The target was the flagellar protein FliJ, possibly a single domain of it, and the binder was a nanobody of 119 residues. Its site was a largely helical surface with an adjoining loop. All structures and binding outcomes here came from computational prediction, and none was measured experimentally.

Target sequence: MKYTQKQIDKFNRQKYITELEKISKNLFRMLRDENVCSQSFMVKFEELKKKFDTKEVVQLDSEYHQELKVYIERLYTQTCAVELFSDKALNDIRDAEMSNLNRLQKLKNATSYKKDKHKSKHKHEDWG

Starting nanobody: EVQLVESGGGLVQPGGSLRLSCAASGRTSGLYLAGWFRQAPGQEREFVALIFLNSGFADYSDSAKGRFTISRDNAKNTVYLQMNSLKPEDTGVYFCAARSYSGGFTYYWGQGTQVTVSS

Backbone model:
């Protein structure tokens, strides 16, 4: 079966959104889990970021997904803005990020993106 | 495997400008992040600026925001730091740093270039 460029673009958008939500879920879980040390956090974050960065960049229609992408890039940037990412640095991020997590949840609720997530046949949205 | 060479440092008056360059050689194909750190005598090395080489997304320390601009030329494997409105507290050795996907979450480092801001 041959796909039109429009169908290919739709498929790529769906894959990108699926990976974006996957990296976000894993990062938020690690931030909430006080037993995750800075070494384990960075090993996993690097793995997820590398995989996410292999995806073709797409235009994101939803403010929620736009903000989620900005948030992930800023979080990764914070881990890079020190010579060595320490347990103290990770705990400082944890202390600062609770308000961002709450903000993102409110944005998710206001934008009603559940219909797009059902098309992925992947995990349900996990924090709403 | 990755060599980083800084240039462009020197002596400048307060309010002046300098442009630092960092040329990467060796196994550069895996580099995804480059940046600048600086170190004043008796102090720890501190973050100045970074740039993600694929996207061009950049970030800055609070002290650098609004005065410094990081940029890249991927064809030349070179990263630049344009420093404007320089202050005496900007004095120090400026180190280029880079990360590779194969190198984990640690930086490769250059040898540094001296920046001195003095009247």
């Amino acid at each position: 079966m041959k796909y039109t460029q429009k169908q290919i673009d739709k498929f790529n958008r769906q894959k990108y959104i699926t990976e974006l939500e996957k990296i976000s879920k894993n990062l938020f879980r690690m931030l909430r889990d006080e037993n995750v040390c800075s070494q384990s956090f960075m090993v996993k974050f690097e793995e997820l970021k590398k995989k996410f960065d292999t995806k073709e960049v797409v235009q994101l229609d939803s403010e929620y997904h736009q903000e989620l992408k900005v948030y992930i890039e800023r979080l990764y940037t914070q881990t890079c803005a020190v010579e060595l990412f320490s347990d103290k640095a990770l705990n400082d991020i944890r202390d600062a990020e609770m308000s961002n997590l709450n903000r993102l949840q409110k944005l998710k609720n206001a934008t009603s993106y559940k219909k797009d997530k059902h098309k992925s046949k992947h995990k349900h949205e996990d924090w709403g | 495997e990755v060599q980083l060479v800084e240039s462009g440092g020197g002596l400048v008056q307060p309010g002046g400008s300098l442009r630092l360059s960092c040329a990467a050689s060796g196994r550069t194909s895996g580099l995804y992040l480059a940046g600048w750190f600086r170190q004043a005598p008796g102090q720890e090395r501190e973050f100045v600026a970074l740039i993600f080489l694929n996207s061009g997304f950049a970030d800055y320390s609070d002290s650098a925001k609004g005065r410094f601009t990081i940029s890249r030329d991927n064809a030349k494997n070179t990263v630049y730091l344009q420093m404007n409105s320089l202050k005496p507290e900007d004095t120090g050795v400026y180190f280029c740093a880079a990360r590779s996907y194969s190198g984990g979450f640690t930086y490769y480092w250059g040898q540094g270039t001296q920046v001195t801001v003095s009247s």

Residues were numbered sequentially along each chain, without an antibody numbering scheme. The site combined a charged stretch of the target (E46, K50, D53), a neighbouring helix (E73, Y76, T77, C80, A81) and the loop bearing V82 and E83. The starting nanobody met it with all three binding loops, CDR1 to CDR3, and with framework residues F37, F47 and W109. Each step changed the baseline, the best nanobody up to that point, and was compared with it.

## Step 1: Y107I

Y107I, in CDR3, sent computed binding sharply down. The tyrosine had hydrogen-bonded to the backbone of target C80, which an isoleucine side chain cannot do. The variant could not be placed reliably on the target, so the role of that bond remained uncertain. The baseline was kept.

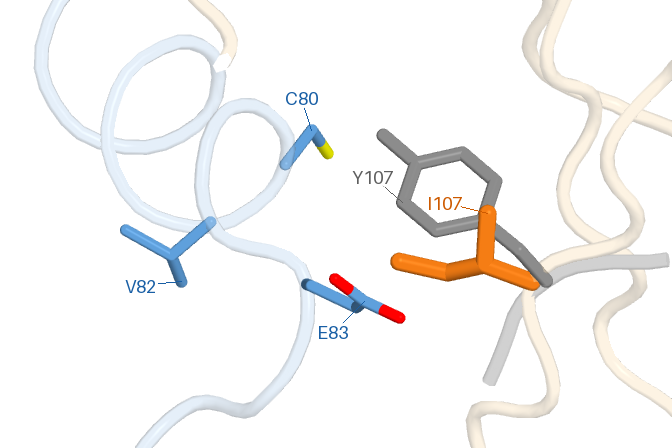
Y107I near target C80, V82 and E83, with the old side chain in gray, the new one in orange and target residues in blue. Here and below, any dashes link polar atoms that lie close in one sampled model; only those that persist from model to model count as bonds in the text.

## Step 2: L50F

The CDR2 change L50F was predicted to diminish binding and was dropped. Leucine had rested against target T77 and C80. No dependable arrangement emerged with phenylalanine, whose larger, rigid ring may have crowded this part of the helix.

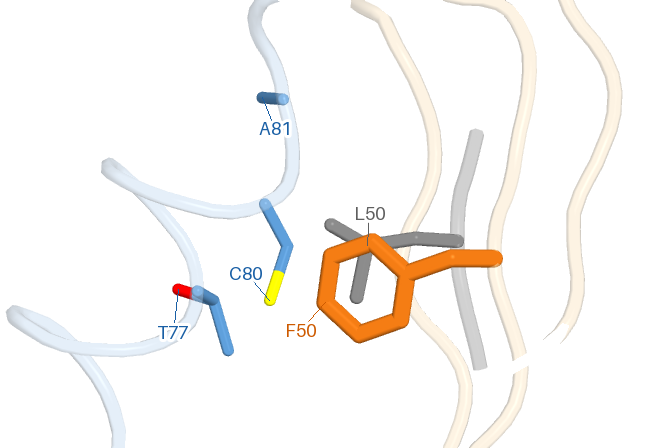
L50F beside target T77, C80 and A81.

## Step 3: L33V

With L33V in CDR1, computed binding went up. Valine kept the contact with target C80. Nanobody F52 gained packing against target K49 and C80, and nanobody Y101 also reached K49, while nanobody Y32 lost its hold on target Y76. The shorter side chain may have let neighbouring loops settle differently. This variant became the baseline.

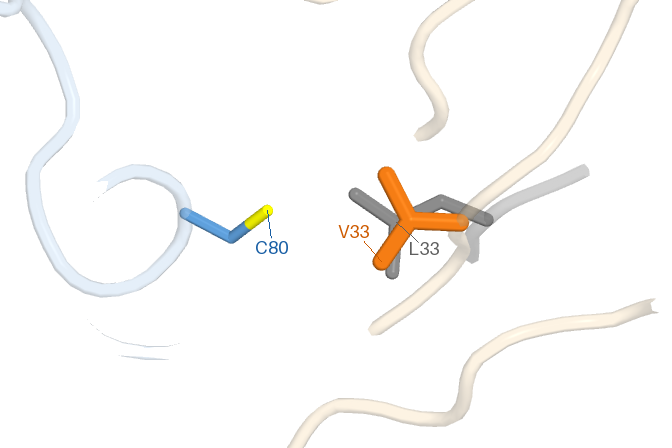
L33V next to target C80.

## Step 4: G103R

G103R, in CDR3, scored about level with the baseline and was not adopted. Glycine and arginine alike only grazed target E46. Although arginine can pair with glutamate, no salt bridge appeared, so a nearby opposite charge was evidently not enough.

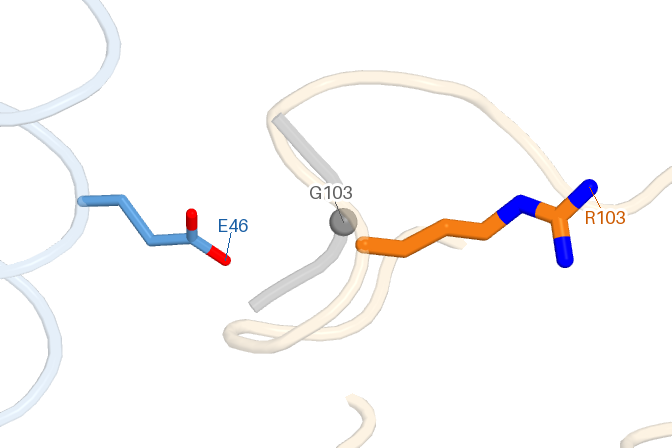
G103R near target E46.

## Step 5: V33G

The predicted effect of V33G was roughly neutral. Removing this CDR1 side chain ended its contact with target C80, and nanobody Y32 lost its hydrogen bond to target E46. In CDR2, however, F52 and S55 picked up target E73, and F57 reached target R74. These gains may have offset the losses. Valine stayed.

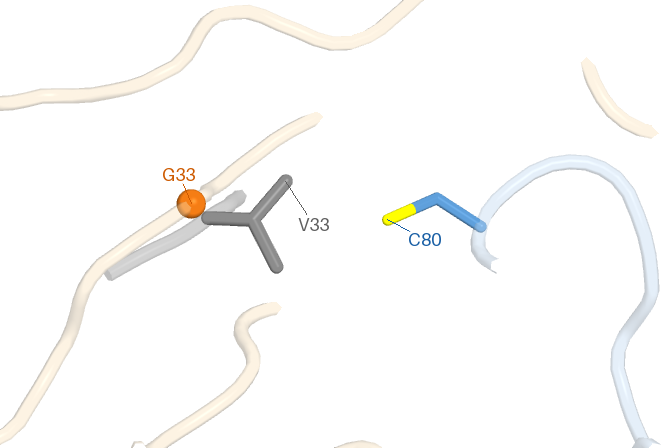
V33G next to target C80.

## Step 6: L50S/G104S

L50S/G104S was predicted to boost binding. In CDR2, serine 50 only brushed target C80, where leucine had covered both T77 and C80. In CDR3, position 104 gave up a backbone hydrogen bond to target E46 and lay loosely by target M42 and E46, but the backbone of nanobody S102 now bonded to E46.

Nanobody F47 and F57 also gained packing against target C80 and R74, respectively. A smaller residue 50 may have made room for its neighbours, although neither change was tested alone. Both were carried forward.

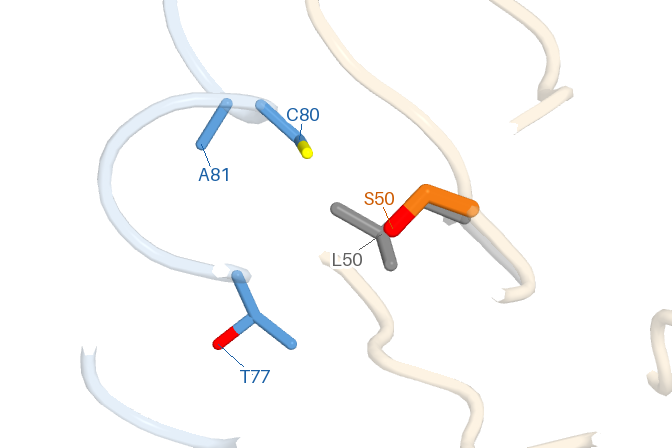
L50S beside target T77, C80 and A81.

## Step 7: F52L/Y101F/S104Y

F52L/Y101F/S104Y scored below the baseline and was set aside. In CDR2, leucine 52 kept target Y76 and T77 but exchanged K49 and C80 for E73. In CDR3, phenylalanine 101 still lay against target K49 and K50 but, lacking a hydroxyl, lost the hydrogen bond to D53. Tyrosine 104 made only a glancing contact with target E46.

Nanobody S102 also lost its bond to target E46, and nanobody F105 left target F41. New packing of nanobody R45 and Y107 against target E83 apparently did not compensate.

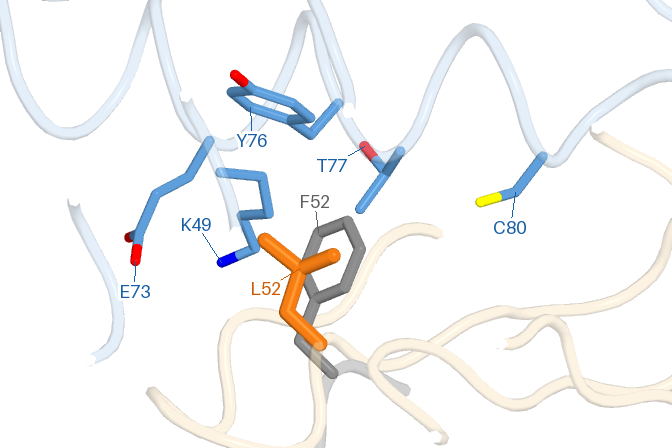
F52L among target K49, E73, Y76, T77 and C80.

## Step 8: R99H/Y101I

Computed binding fell steeply with R99H/Y101I, both in CDR3. Arginine had hydrogen-bonded to target T79 and packed against C80, while tyrosine had engaged target K49, K50 and D53. The variant was modelled in a different position, with histidine at target F11 and Q14 and isoleucine at target K15, T18 and E19. Losing two long, hydrogen-bonding side chains may have released the original site. Neither change was kept.

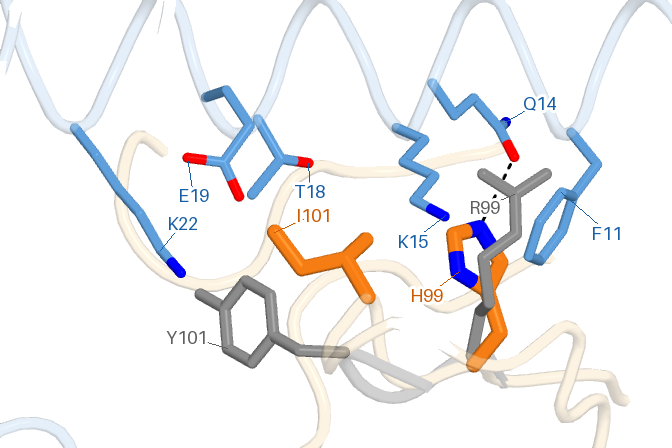
R99H/Y101I with target F11, Q14, K15, T18, E19 and K22, the two designs superimposed.

## Step 9: S104G/Y107S

The CDR3 pair S104G/Y107S had a strongly negative predicted effect, and the baseline stood. Serine 104 had made only light contact with target M42 and E46, whereas tyrosine 107 had bonded to the backbone of target C80. The variant's placement was too uncertain to reveal new contacts or separate the two changes.

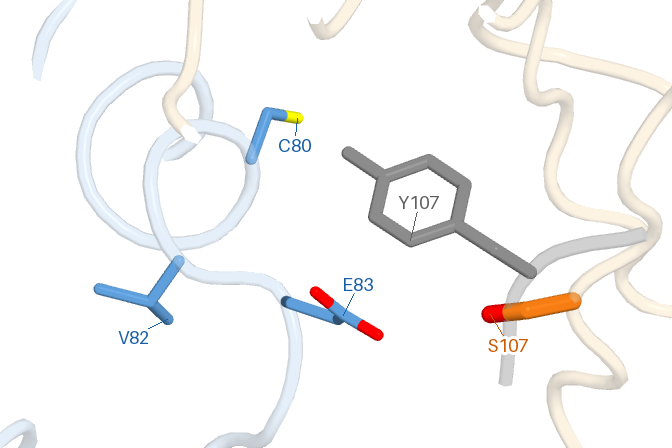
Y107S near target C80, V82 and E83, with the variant overlaid on the baseline pose.

## Step 10: D59V

D59V, in CDR2, scored far below the baseline and was discarded. Aspartate had simply packed against target T77, and valine gave no trustworthy complex. That modest contact did not explain so large a drop, though the charge or shape of aspartate may have supported the nanobody's own structure.

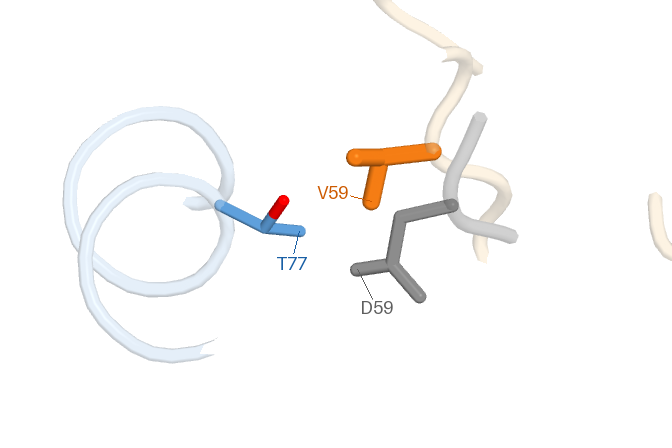
D59V beside target T77.

## Step 11: G30S/F52L/Y107N

Computed binding went up with G30S/F52L/Y107N. Position 30 in CDR1 had no lasting target contact before or after. Leucine 52 in CDR2 kept target K49, Y76 and T77 and traded C80 for E73. Asparagine 107 in CDR3 gave up the bond to target C80 and formed no stable replacement.

Nanobody S50 now packed against target C80, and nanobody R99 gained a bond to the target V82 backbone while losing one of its bonds to T79. Framework F37 and F47 lost target V82 and C80, respectively.

The tyrosine 107 bond was therefore dispensable in this setting, so its loss alone was an incomplete explanation for steps 1 and 9. F52L had also appeared in step 7, with the opposite outcome. No single change could be credited, and all three entered the baseline.

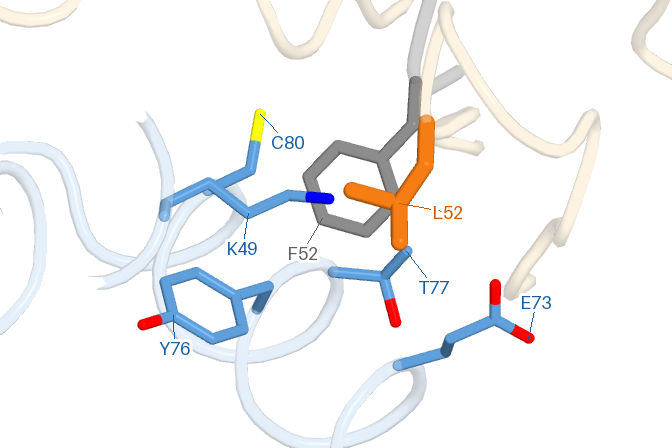
F52L among target K49, E73, Y76, T77 and C80.

## Step 12: N54F

N54F, in CDR2, was predicted to diminish binding greatly and was not retained. Asparagine had both packed against and hydrogen-bonded to target D53. The variant found no convincing position, plausibly because a bulky nonpolar ring was a poor partner for that carboxylate.

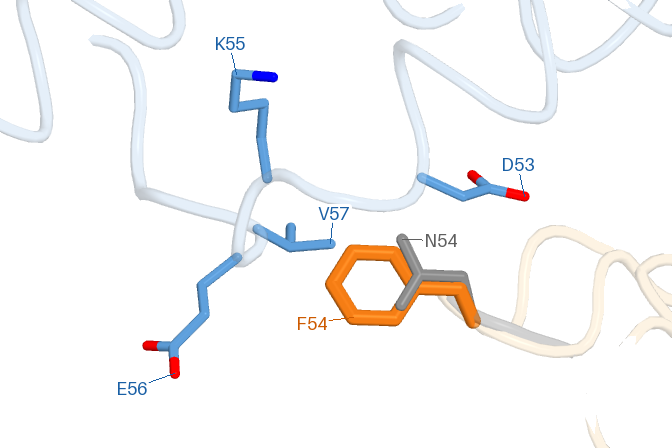
N54F near target D53, K55, E56 and V57, with the variant overlaid on the baseline pose.

## Step 13: Y32F/Y101F

For Y32F/Y101F, computed binding went far down, leaving the baseline unchanged. Tyrosine 32 in CDR1 had hydrogen-bonded to target E46, and tyrosine 101 in CDR3 to target D53, with both packing against target K49. The changes preserved the rings and removed only the hydroxyls, yet the complex became uncertain. This suggested that at least one hydroxyl mattered.

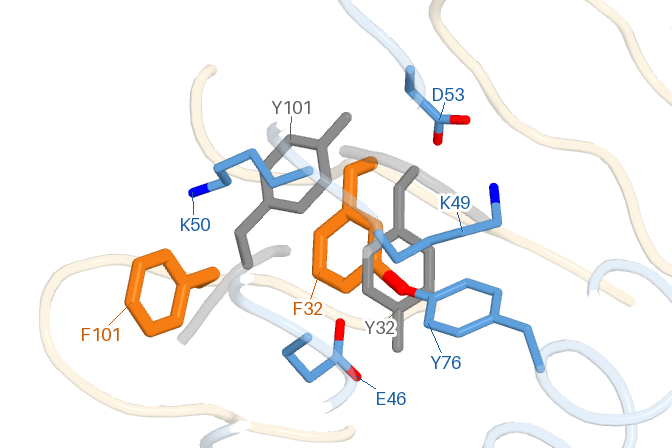
Y32F/Y101F with target E46, K49, K50, D53 and Y76.

## Step 14: S55P/S102V

S55P/S102V scored far below the baseline and was rejected. Serine 55 in CDR2 had hydrogen-bonded to target E73, and the backbone of serine 102 in CDR3 to target E46. No reliable placement remained. Proline lacks a hydrogen-bond donor and restricts the backbone, and branched valine can alter a loop's shape, so either could have contributed.

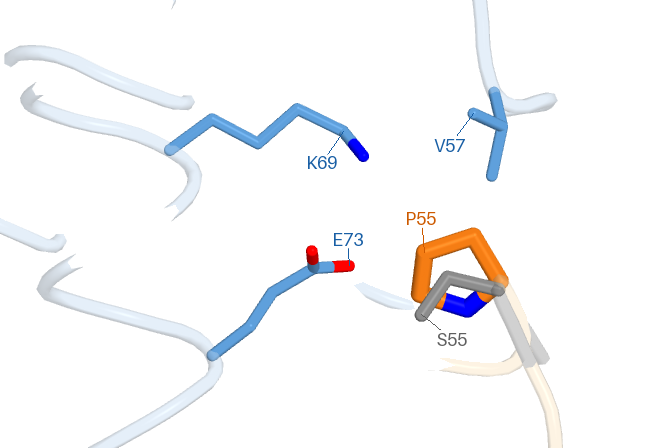
S55P near target V57, K69 and E73, with the variant overlaid on the baseline pose.

## Step 15: Y101E/S102T/F105L

The predicted effect of Y101E/S102T/F105L, all in CDR3, was severely negative. The original residues had supplied the bonds to target D53 and E46 and, through phenylalanine 105, broad packing against target M42, F45, E46, T79 and F85. Glutamate may have been repelled by D53, and leucine may have underfilled the nonpolar patch, but the variant's contacts could not be established. None of the changes was kept.

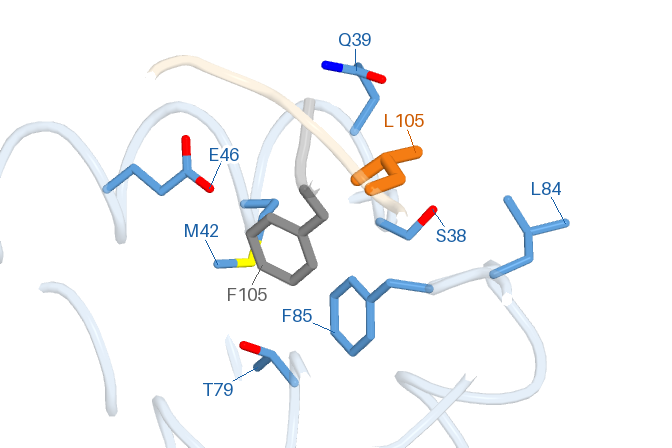
F105L among target S38, Q39, M42, E46, T79, L84 and F85.

## Step 16: S50D/F57Y

S50D/F57Y, in CDR2, lowered computed binding drastically and was not carried forward. Serine 50 had bonded to the backbone of target T77 and touched C80, while phenylalanine 57 had lain across target V70, E73, R74 and T77. No clear binding mode was found. Burying a charge at position 50 may have been costly, although the added hydroxyl at 57 could also have interfered.

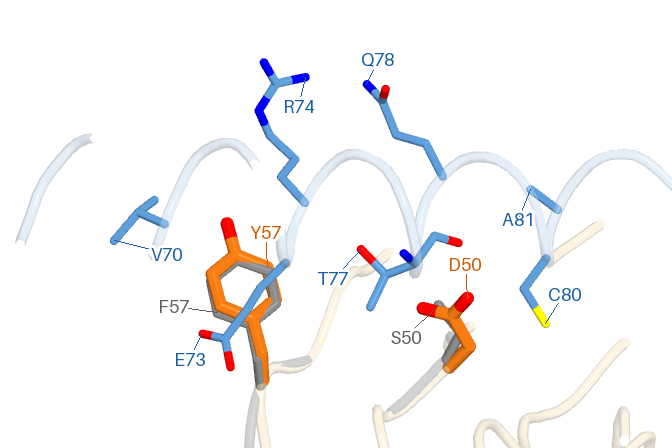
S50D/F57Y with target V70, E73, R74, T77, Q78, C80 and A81, the variant overlaid on the baseline pose.

## Step 17: S55P/S100L

S55P/S100L was predicted to diminish binding by a wide margin, so the baseline remained. Proline again removed the CDR2 hydroxyl that had bonded to target E73, while serine 100 in CDR3 had only skimmed target E46. The complex was again poorly defined. Sharing S55P with step 14 cast suspicion on the proline without isolating it.

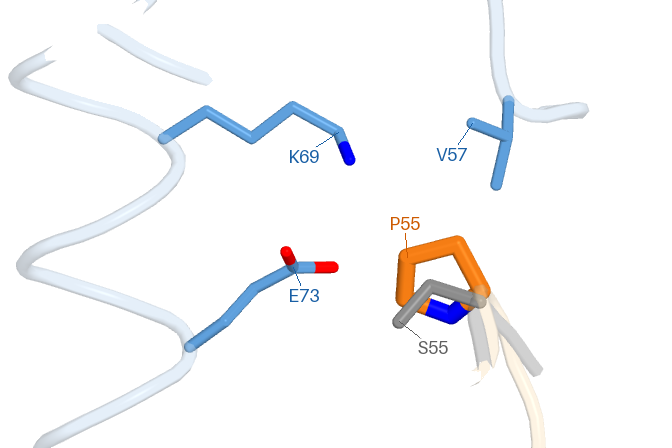
S55P near target V57, K69 and E73, with the variant overlaid on the baseline pose.

## Step 18: S102N

With S102N in CDR3, computed binding went down heavily, and serine was retained. The bond to target E46 had come from the backbone, which asparagine shares, yet the variant had no credible placement. Together with the valine and threonine variants, this suggested that the loop had little room here for anything larger than serine.

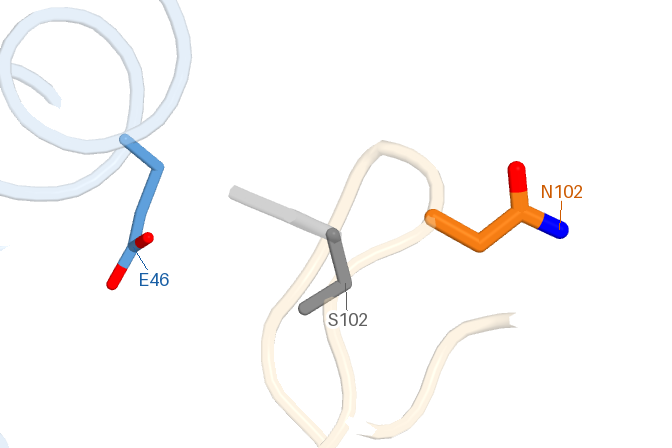
S102N beside target E46.

## The final design

The best design came from step 11 and carried G30S/L33V/L50S/F52L/G104S/Y107N. It scored far above the starting nanobody, with a confidently predicted interface.

Final nanobody: EVQLVESGGGLVQPGGSLRLSCAASGRTSSLYVAGWFRQAPGQEREFVASILLNSGFADYSDSAKGRFTISRDNAKNTVYLQMNSLKPEDTGVYFCAARSYSGSFTNYWGQGTQVTVSS

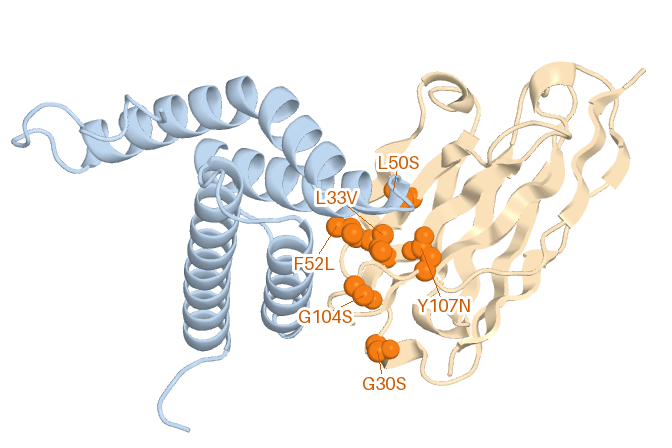
The whole final complex, with the target in pale blue, the nanobody in pale orange and side chains differing from the start as orange spheres.

Along the target's acidic residues, the predictions favored hydrogen-bond donors. Nanobody Y32 and the backbones of S102 and G103 served target E46, nanobody N54 and Y101 served D53, and nanobody S55 served E73. At the target loop, nanobody R99 reached the backbones of T79 and V82, and framework R45 paired with E83.

Packing came from aromatic rings, with nanobody F105 on the target patch around M42, F45 and F85, nanobody F57 along target V70 to T77, and framework F37, F47 and W109 at target A81 and E83. Nanobody L52 bridged target K49 and Y76. Facing target C80, the predictions favored compact side chains: valine at nanobody position 33 and serine at 50.

The clearest changes to avoid were those predicted to harm binding on their own: phenylalanine at nanobody position 50 or 54, valine at 59, asparagine at 102 and isoleucine at 107. Combinations that removed the hydroxyl of nanobody Y101 or put proline at 55 were also disfavored, while the outcomes at positions 52 and 107 varied with the substitution or its companions.